# Mutating a nanobody against a DUF861 domain-containing protein

The target is a DUF861 domain-containing protein from Alphaproteobacteria.

Target sequence: MTETRLDYERDGTTYVGEWAADVGAWRVHYDEWEFCHVLEGVCELTPDGGAPQRYTAGDSFVIEPGFSGVWRVVEPMRKRFVVRIG

Starting nanobody, numbered sequentially along the chain: QVQLVESGGGLVQAGGSLRLSCAASGIDFNLFAVAWYRQDPGKQRALVARISVLGETTYDDSVKGRFTISRDNAKNTVHLQMNSLKPEDTAVYYCNALDAFRKKEYWGQGTQVTVSS

Modelled complex:
Amino acid sequence: MTETRLDYERDGTTYVGEWAADVGAWRVHYDEWEFCHVLEGVCELTPDGGAPQRYTAGDSFVIEPGFSGVWRVVEPMRKRFVVRIG
Amino acid sequence: QVQLVESGGGLVQAGGSLRLSCAASGIDFNLFAVAWYRQDPGKQRALVARISVLGETTYDDSVKGRFTISRDNAKNTVHLQMNSLKPEDTAVYYCNALDAFRKKEYWGQGTQVTVSS
Repeated sequence: MTETRLDYERDGTTYVGEWAADVGAWRVHYDEWEFCHVLEGVCELTPDGGAPQRYTAGDSFVIEPGFSGVWRVVEPMRKRFVVRIG
Repeated sequence: QVQLVESGGGLVQAGGSLRLSCAASGIDFNLFAVAWYRQDPGKQRALVARISVLGETTYDDSVKGRFTISRDNAKNTVHLQMNSLKPEDTAVYYCNALDAFRKKEYWGQGTQVTVSS
């Protein structure tokens, strides 16, 4: 289960909000740019053909357009994010 | 799987009102811009009203002051209140949902609105 709460939008191209998720894993593909700041929990992002990248509370990272791989939530997590489209 | 289901269409006399509803399953509308489109036979779908993710609305000039779009994210629904209906409002009305992030678009199957003279 995931929940997203948006609190800012601009020109249909920039969104800011908070995301929470329970334990699970799923495939993702990003056409958008996303900055993430982990507030709680643990996740691992595994790029296709690459090694898992693990993030926990206090970590920040960027997902570049073109990313494909698996998003795995290892411990129930929350993050703050900025998404830019286009 | 994603489904958008429109309801509330039907036959109404000119000057009357209808309330259309669009209920979603398989997606969470709070991340979607949602719109109503309408289509006359043989024509392309035309925008009627749109509501953004945070609630900003836009309307086609022909319906301003008569139609109101609203969203209820808790019930995962969007509504179109149609007042002062005219025969030219007769069309199939479609719910459209556009994912704010992935720009993925979903359509309902449509509901017929017929306004008699």

All structures and mutation effects here come from computation, and none has been measured.

## Binder position 52 and the surrounding loops

Design 1 makes S52G+L54I in CDR2 and K103H in CDR3. The starting nanobody is the reference, and because the model cannot place it reliably, the old residues have no known partners. The mutant is predicted to bind more weakly. It has no dependable placement either, so contacts cannot explain the loss.

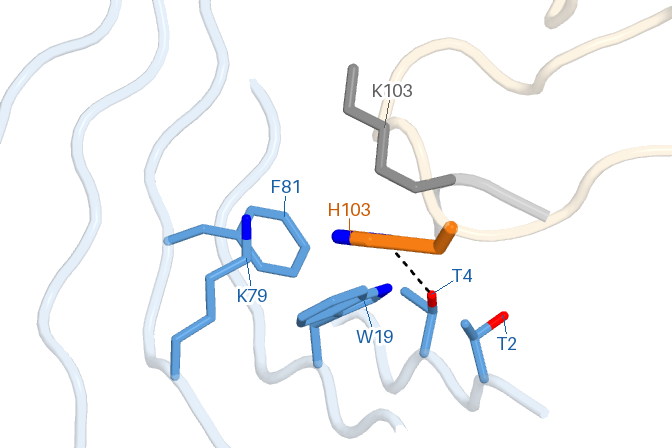
Binder K103H near target T2, T4, W19, K79 and F81, with the old binder laid onto the new pose; in close-ups the old side chain is gray, the new one orange and the target's residues blue. In every panel, a dashed line is a polar contact in that particular model; the text follows the consensus of the predictions, so the two can differ.

Design 2 pairs L31F in CDR1 with S52G, again at sites without established contacts. Predicted affinity decreases. Adding an aromatic ring to one loop and flexibility to another leaves the binding mode unresolved.

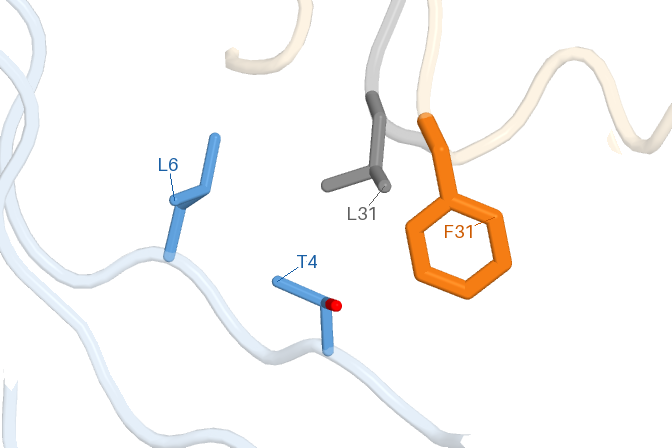
Binder L31F with target T4 and L6.

Design 3, S52R+V53I+F101I, enlarges two CDR2 side chains and removes a CDR3 ring, none with a known partner. It comes out behind in the prediction. Its position on the target remains uncertain, as does the cause.

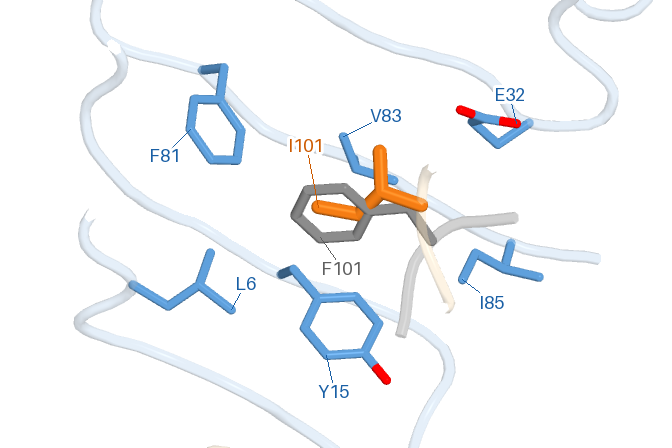
Binder F101I with target L6, Y15, E32, F81, V83 and I85.

In design 4, S52P+R102I restricts the CDR2 backbone and takes a positive charge from CDR3, where contacts are likewise undefined. By the model, it is less likely to bind. No clear interface appears, and the starting nanobody remains the reference.

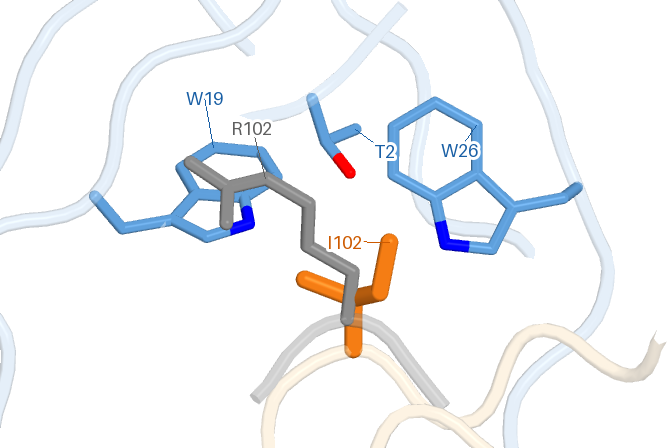
Binder R102I near target T2, W19 and W26, with the old binder laid onto the new pose.

## CDR1 and CDR2

Design 5 introduces N30H in CDR1 and V53P in CDR2, replacing residues with no assigned contacts. It is predicted to bind far more tightly and becomes the reference. The nanobody now has a defined site: its H30 hydrogen-bonds to the backbone of target T4, and its P53 rests against target L6. Proline may hold CDR2 in a shape that suits this strand while histidine anchors CDR1, although their contributions cannot be separated.

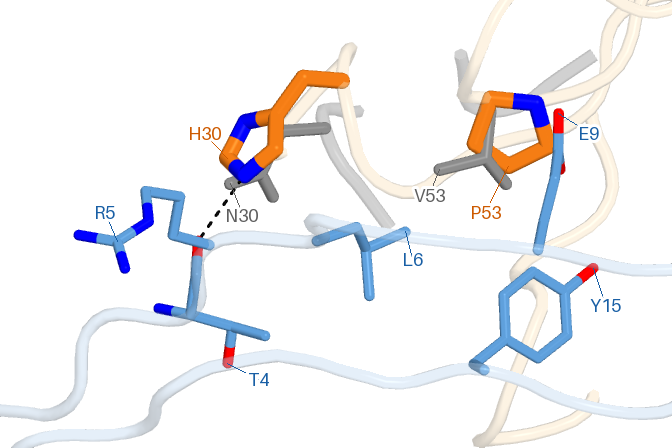
Binder V53P and N30H with target T4, R5, L6, E9 and Y15.

Design 6 adds D28E+E56K. Binder D28 has no lasting contact, while E56 sits close to target E9 and D11, which share its negative charge. Predicted affinity increases, and both mutations join the reference. The new E28 only grazes target E3 and T4, and K56 just reaches target E9. With such light contacts, relief of charge repulsion is a plausible explanation, though E56K is not tested alone.

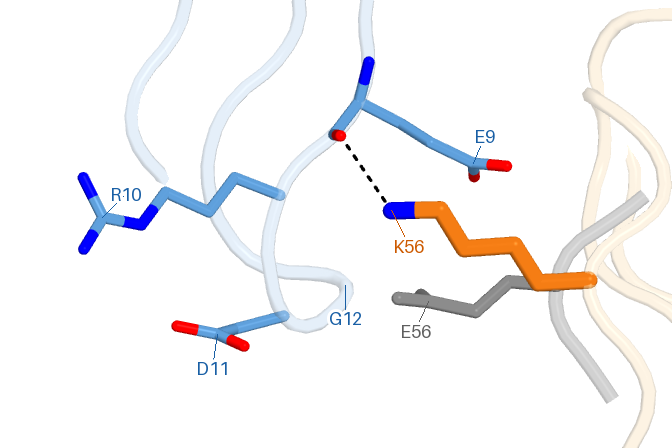
Binder E56K with target E9, R10, D11 and G12.

## The contacts around target L6 and E9

Design 7 is L31H+S52P+K103P. In the reference, binder L31 lies against target T4 and L6, S52 hydrogen-bonds to target E9, and K103 leans on target I85. The mutant is expected to be a much weaker binder, and the defined pose disappears. Proline lacks both serine's hydroxyl and lysine's long chain, and histidine is more polar than leucine, so all three loops may lose support.

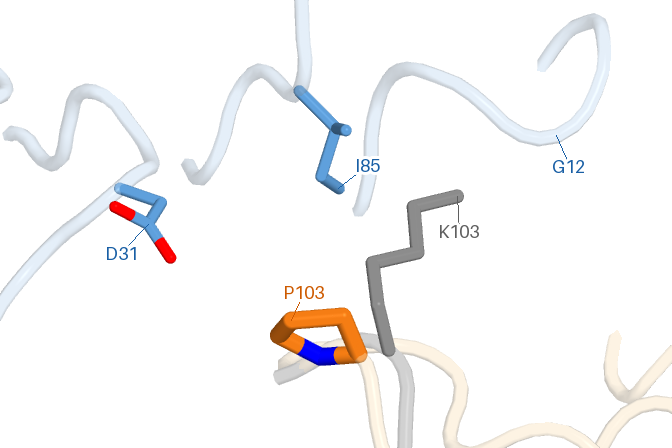
Binder K103P near target G12, D31 and I85, with the variant laid onto the earlier design's pose.

Design 8 tries L31F+S52N+A100L, altering the same contacts at binder positions 31 and 52 along with A100, which sits against target Y15. It falls far behind in the prediction and cannot be placed with confidence. Every replacement is larger, so crowding is possible. Asparagine can also donate a hydrogen bond, but its geometry differs from serine's.

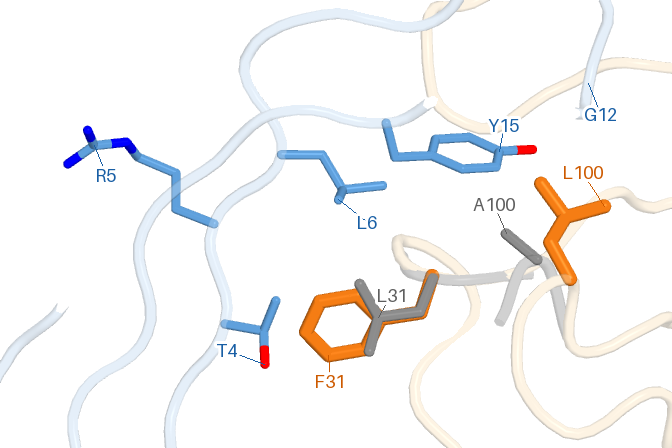
Binder A100L and L31F near target T4, R5, L6, G12 and Y15, with the variant laid onto the earlier design's pose.

Design 9 combines L31I+G55P+F101L. Binder L31 covers target T4 and L6, G55 brushes target E9, and F101 nestles against target L6, Y15 and F81. Predicted affinity drops sharply, with no reliable pose left. Leucine offers this hydrophobic patch less surface than phenylalanine does, and proline cannot adopt many of glycine's backbone angles. Either could matter, as could the shifted branch at position 31.

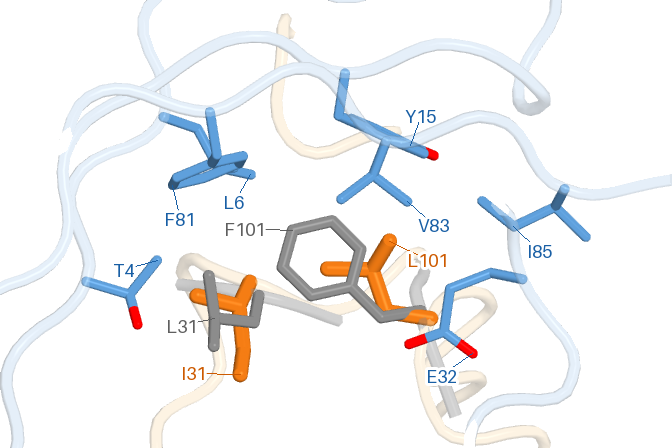
Binder F101L and L31I near target T4, L6, Y15, E32, F81, V83 and I85, with the variant laid onto the earlier design's pose.

Design 10 couples the two hydrophobic sites in L54E+F101L. Binder L54 lies along target L6, Y8 and E9, and its backbone hydrogen-bonds to that E9, while F101 occupies the patch around target Y15. By the model, this design is far less likely to bind, and its placement is uncertain. Glutamate would bring a negative charge to a partly nonpolar surface beside target E9, perhaps compounding the loss of the ring.

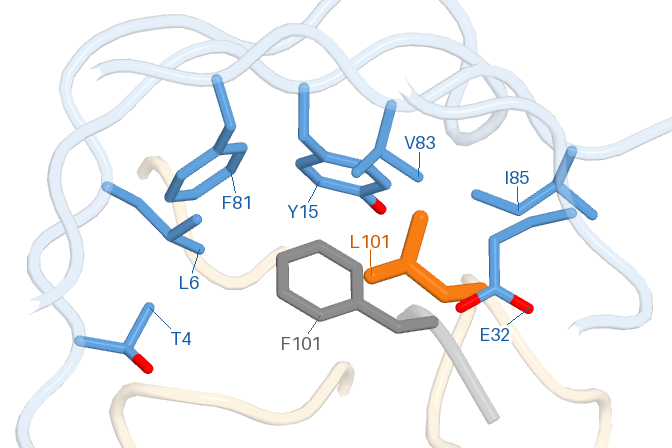
Binder F101L near target T4, L6, Y15, E32, F81, V83 and I85, with the variant laid onto the earlier design's pose.

In design 11, P53T+R102Y replaces the proline on target L6 and an arginine that forms a salt bridge with E32, in a target loop. Binding is predicted to be much weaker. No firm pose survives, possibly because threonine frees the CDR2 backbone and neutral tyrosine cannot supply the charge pair.

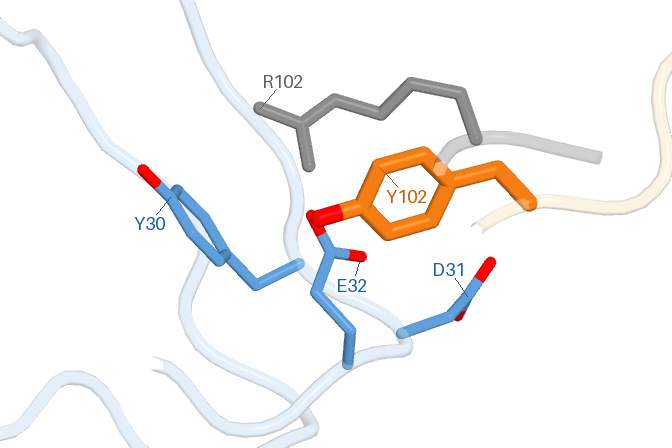
Binder R102Y near target Y30, D31 and E32, with the variant laid onto the earlier design's pose.

Design 12 makes L54V+K56S+K103R. The old side chains lie, respectively, along target L6, Y8 and E9, at the edge of target E9, and against target I85. The result is expected to be a far weaker binder, without a settled interface. Valine may be too short to span the strand, and serine gives up a positive charge near acidic residues. Arginine keeps lysine's charge but ends in a broader group.

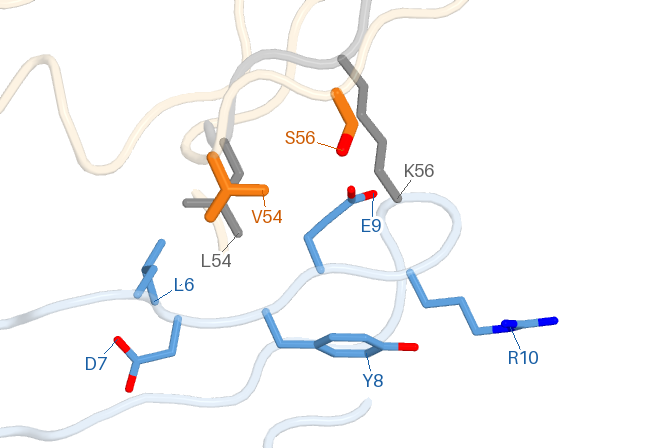
Binder L54V and K56S with target L6, D7, Y8, E9 and R10.

## CDR3 and the neighboring loops

Design 13 is E28D+A100P. Binder E28 makes glancing contact with target E3 and T4, and A100 meets target Y15. It comes out far behind in the prediction. The pose persists, however: P100 still touches target Y15, while D28 has no stable partner. These contacts hardly explain so large a loss. Since design 5 also carries D28, suspicion falls partly on proline, which may strain the backbone next to binder F101.

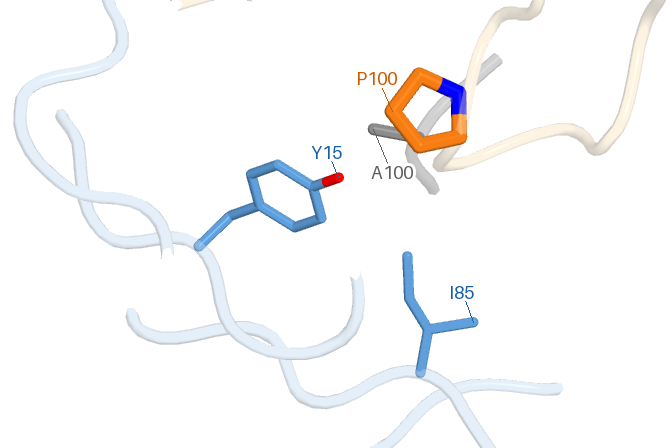
Binder A100P with target Y15 and I85.

Design 14, S52M+P53D+R102S, changes the binder residues that hydrogen-bond to target E9, rest on target L6 and pair with target E32. Predicted affinity decreases steeply, and the model no longer settles on a site. Methionine lacks the hydroxyl, aspartate puts charge against a leucine, and serine cannot form a salt bridge, so any of them could contribute.

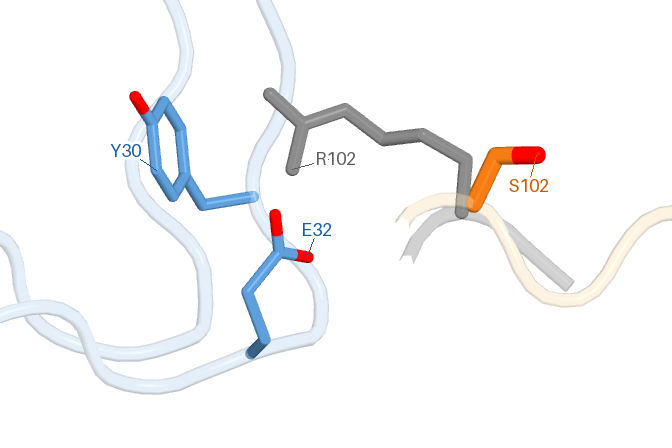
Binder R102S near target Y30 and E32, with the variant laid onto the earlier design's pose.

Design 15 uses E28D+H30N+F101Y, returning two CDR1 positions to their starting residues. Binder E28 skims target E3 and T4, H30 bonds to the backbone of that T4, and F101 contacts target L6, Y15 and F81. This design is predicted to bind far more weakly and has no trustworthy pose, despite retaining P53. Asparagine may not reproduce histidine's hydrogen bond, or tyrosine's hydroxyl may fit poorly in the nonpolar patch.

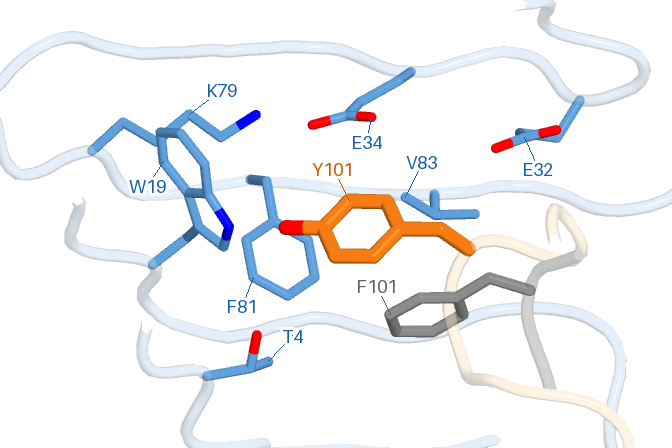
Binder F101Y with target T4, W19, E32, E34, K79, F81 and V83.

Design 16 makes L31I+L54A, at the leucines that flank target L6, one also reaching target T4 and the other target Y8 and E9. The model finds it much less likely to bind and cannot position it securely. Alanine removes most of the side chain at position 54. Together with the glutamate and valine variants, this suggests that leucine's nonpolar reach matters, although each comes with other mutations.

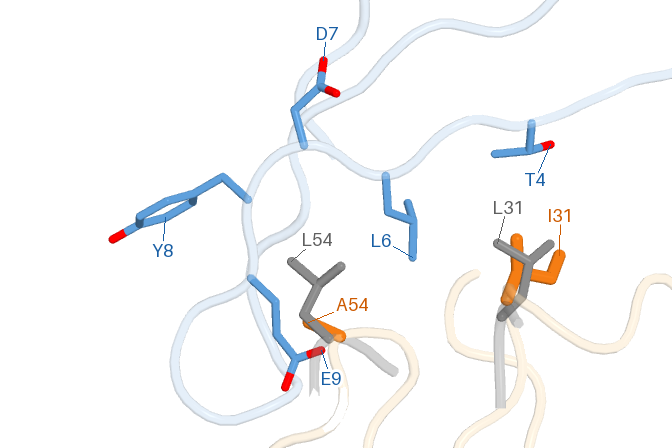
Binder L54A and L31I with target T4, L6, D7, Y8 and E9.

Design 17 brings together V34L+D99H+F101W. Binder V34 and D99 have no persistent target contacts, and F101 sits against target L6, Y15 and F81. Predicted affinity increases greatly, making this the new reference. Binder W101 keeps those partners and extends to target E32, V83 and I85, while L34 and H99 still make no consistent contact. The broader indole ring probably fills the patch more completely, but the other mutations may help indirectly by shaping the loops or removing a negative charge.

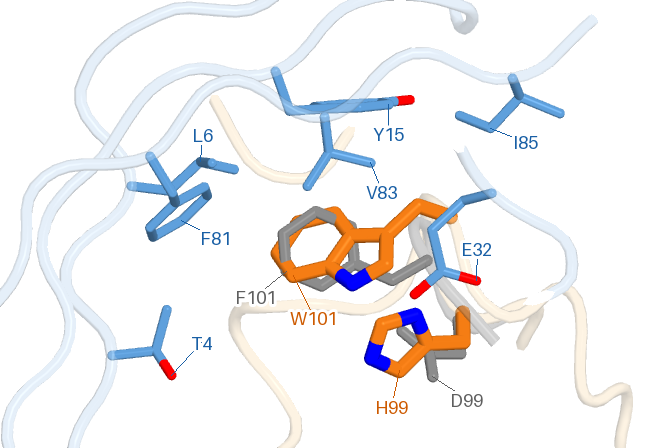
Binder F101W and D99H with target T4, L6, Y15, E32, F81, V83 and I85.

## The interface as a whole

Design 17 is the best overall, with a confidently modelled interface and far tighter predicted binding than the start. It carries D28E+N30H+V34L+V53P+E56K+D99H+F101W.

Final sequence: QVQLVESGGGLVQAGGSLRLSCAASGIEFHLFALAWYRQDPGKQRALVARISPLGKTTYDDSVKGRFTISRDNAKNTVHLQMNSLKPEDTAVYYCNALHAWRKKEYWGQGTQVTVSS

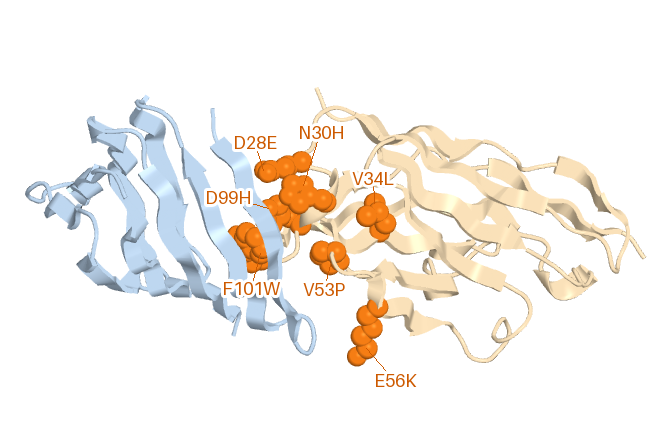
The whole final complex, with the target pale blue, the binder pale orange and the side chains that differ from the start as orange spheres.

The predictions favor a binder that follows the target strand from T4 to E9 and covers the adjoining hydrophobic patch. In CDR1, that means H30 bonding to the backbone of target T4, with L31 packed beside it. In CDR2, it means a small hydrogen-bond donor at 52 for target E9, proline at 53 on target L6, and leucine at 54 along the strand. In CDR3, the model prefers a small alanine at 100 against target Y15, a broad tryptophan at 101 across target L6, Y15, F81, V83 and I85, and lysine at 103 on target I85. Binder R102 is retained, though its earlier salt bridge is not among the final interface's contacts.

The predictions disfavor acidic side chains near target E9 and D11, smaller side chains at binder positions 54 and 101, and proline at 52, 55, 100 or 103. Because every design changes several residues, these preferences are inferences from combinations of mutations.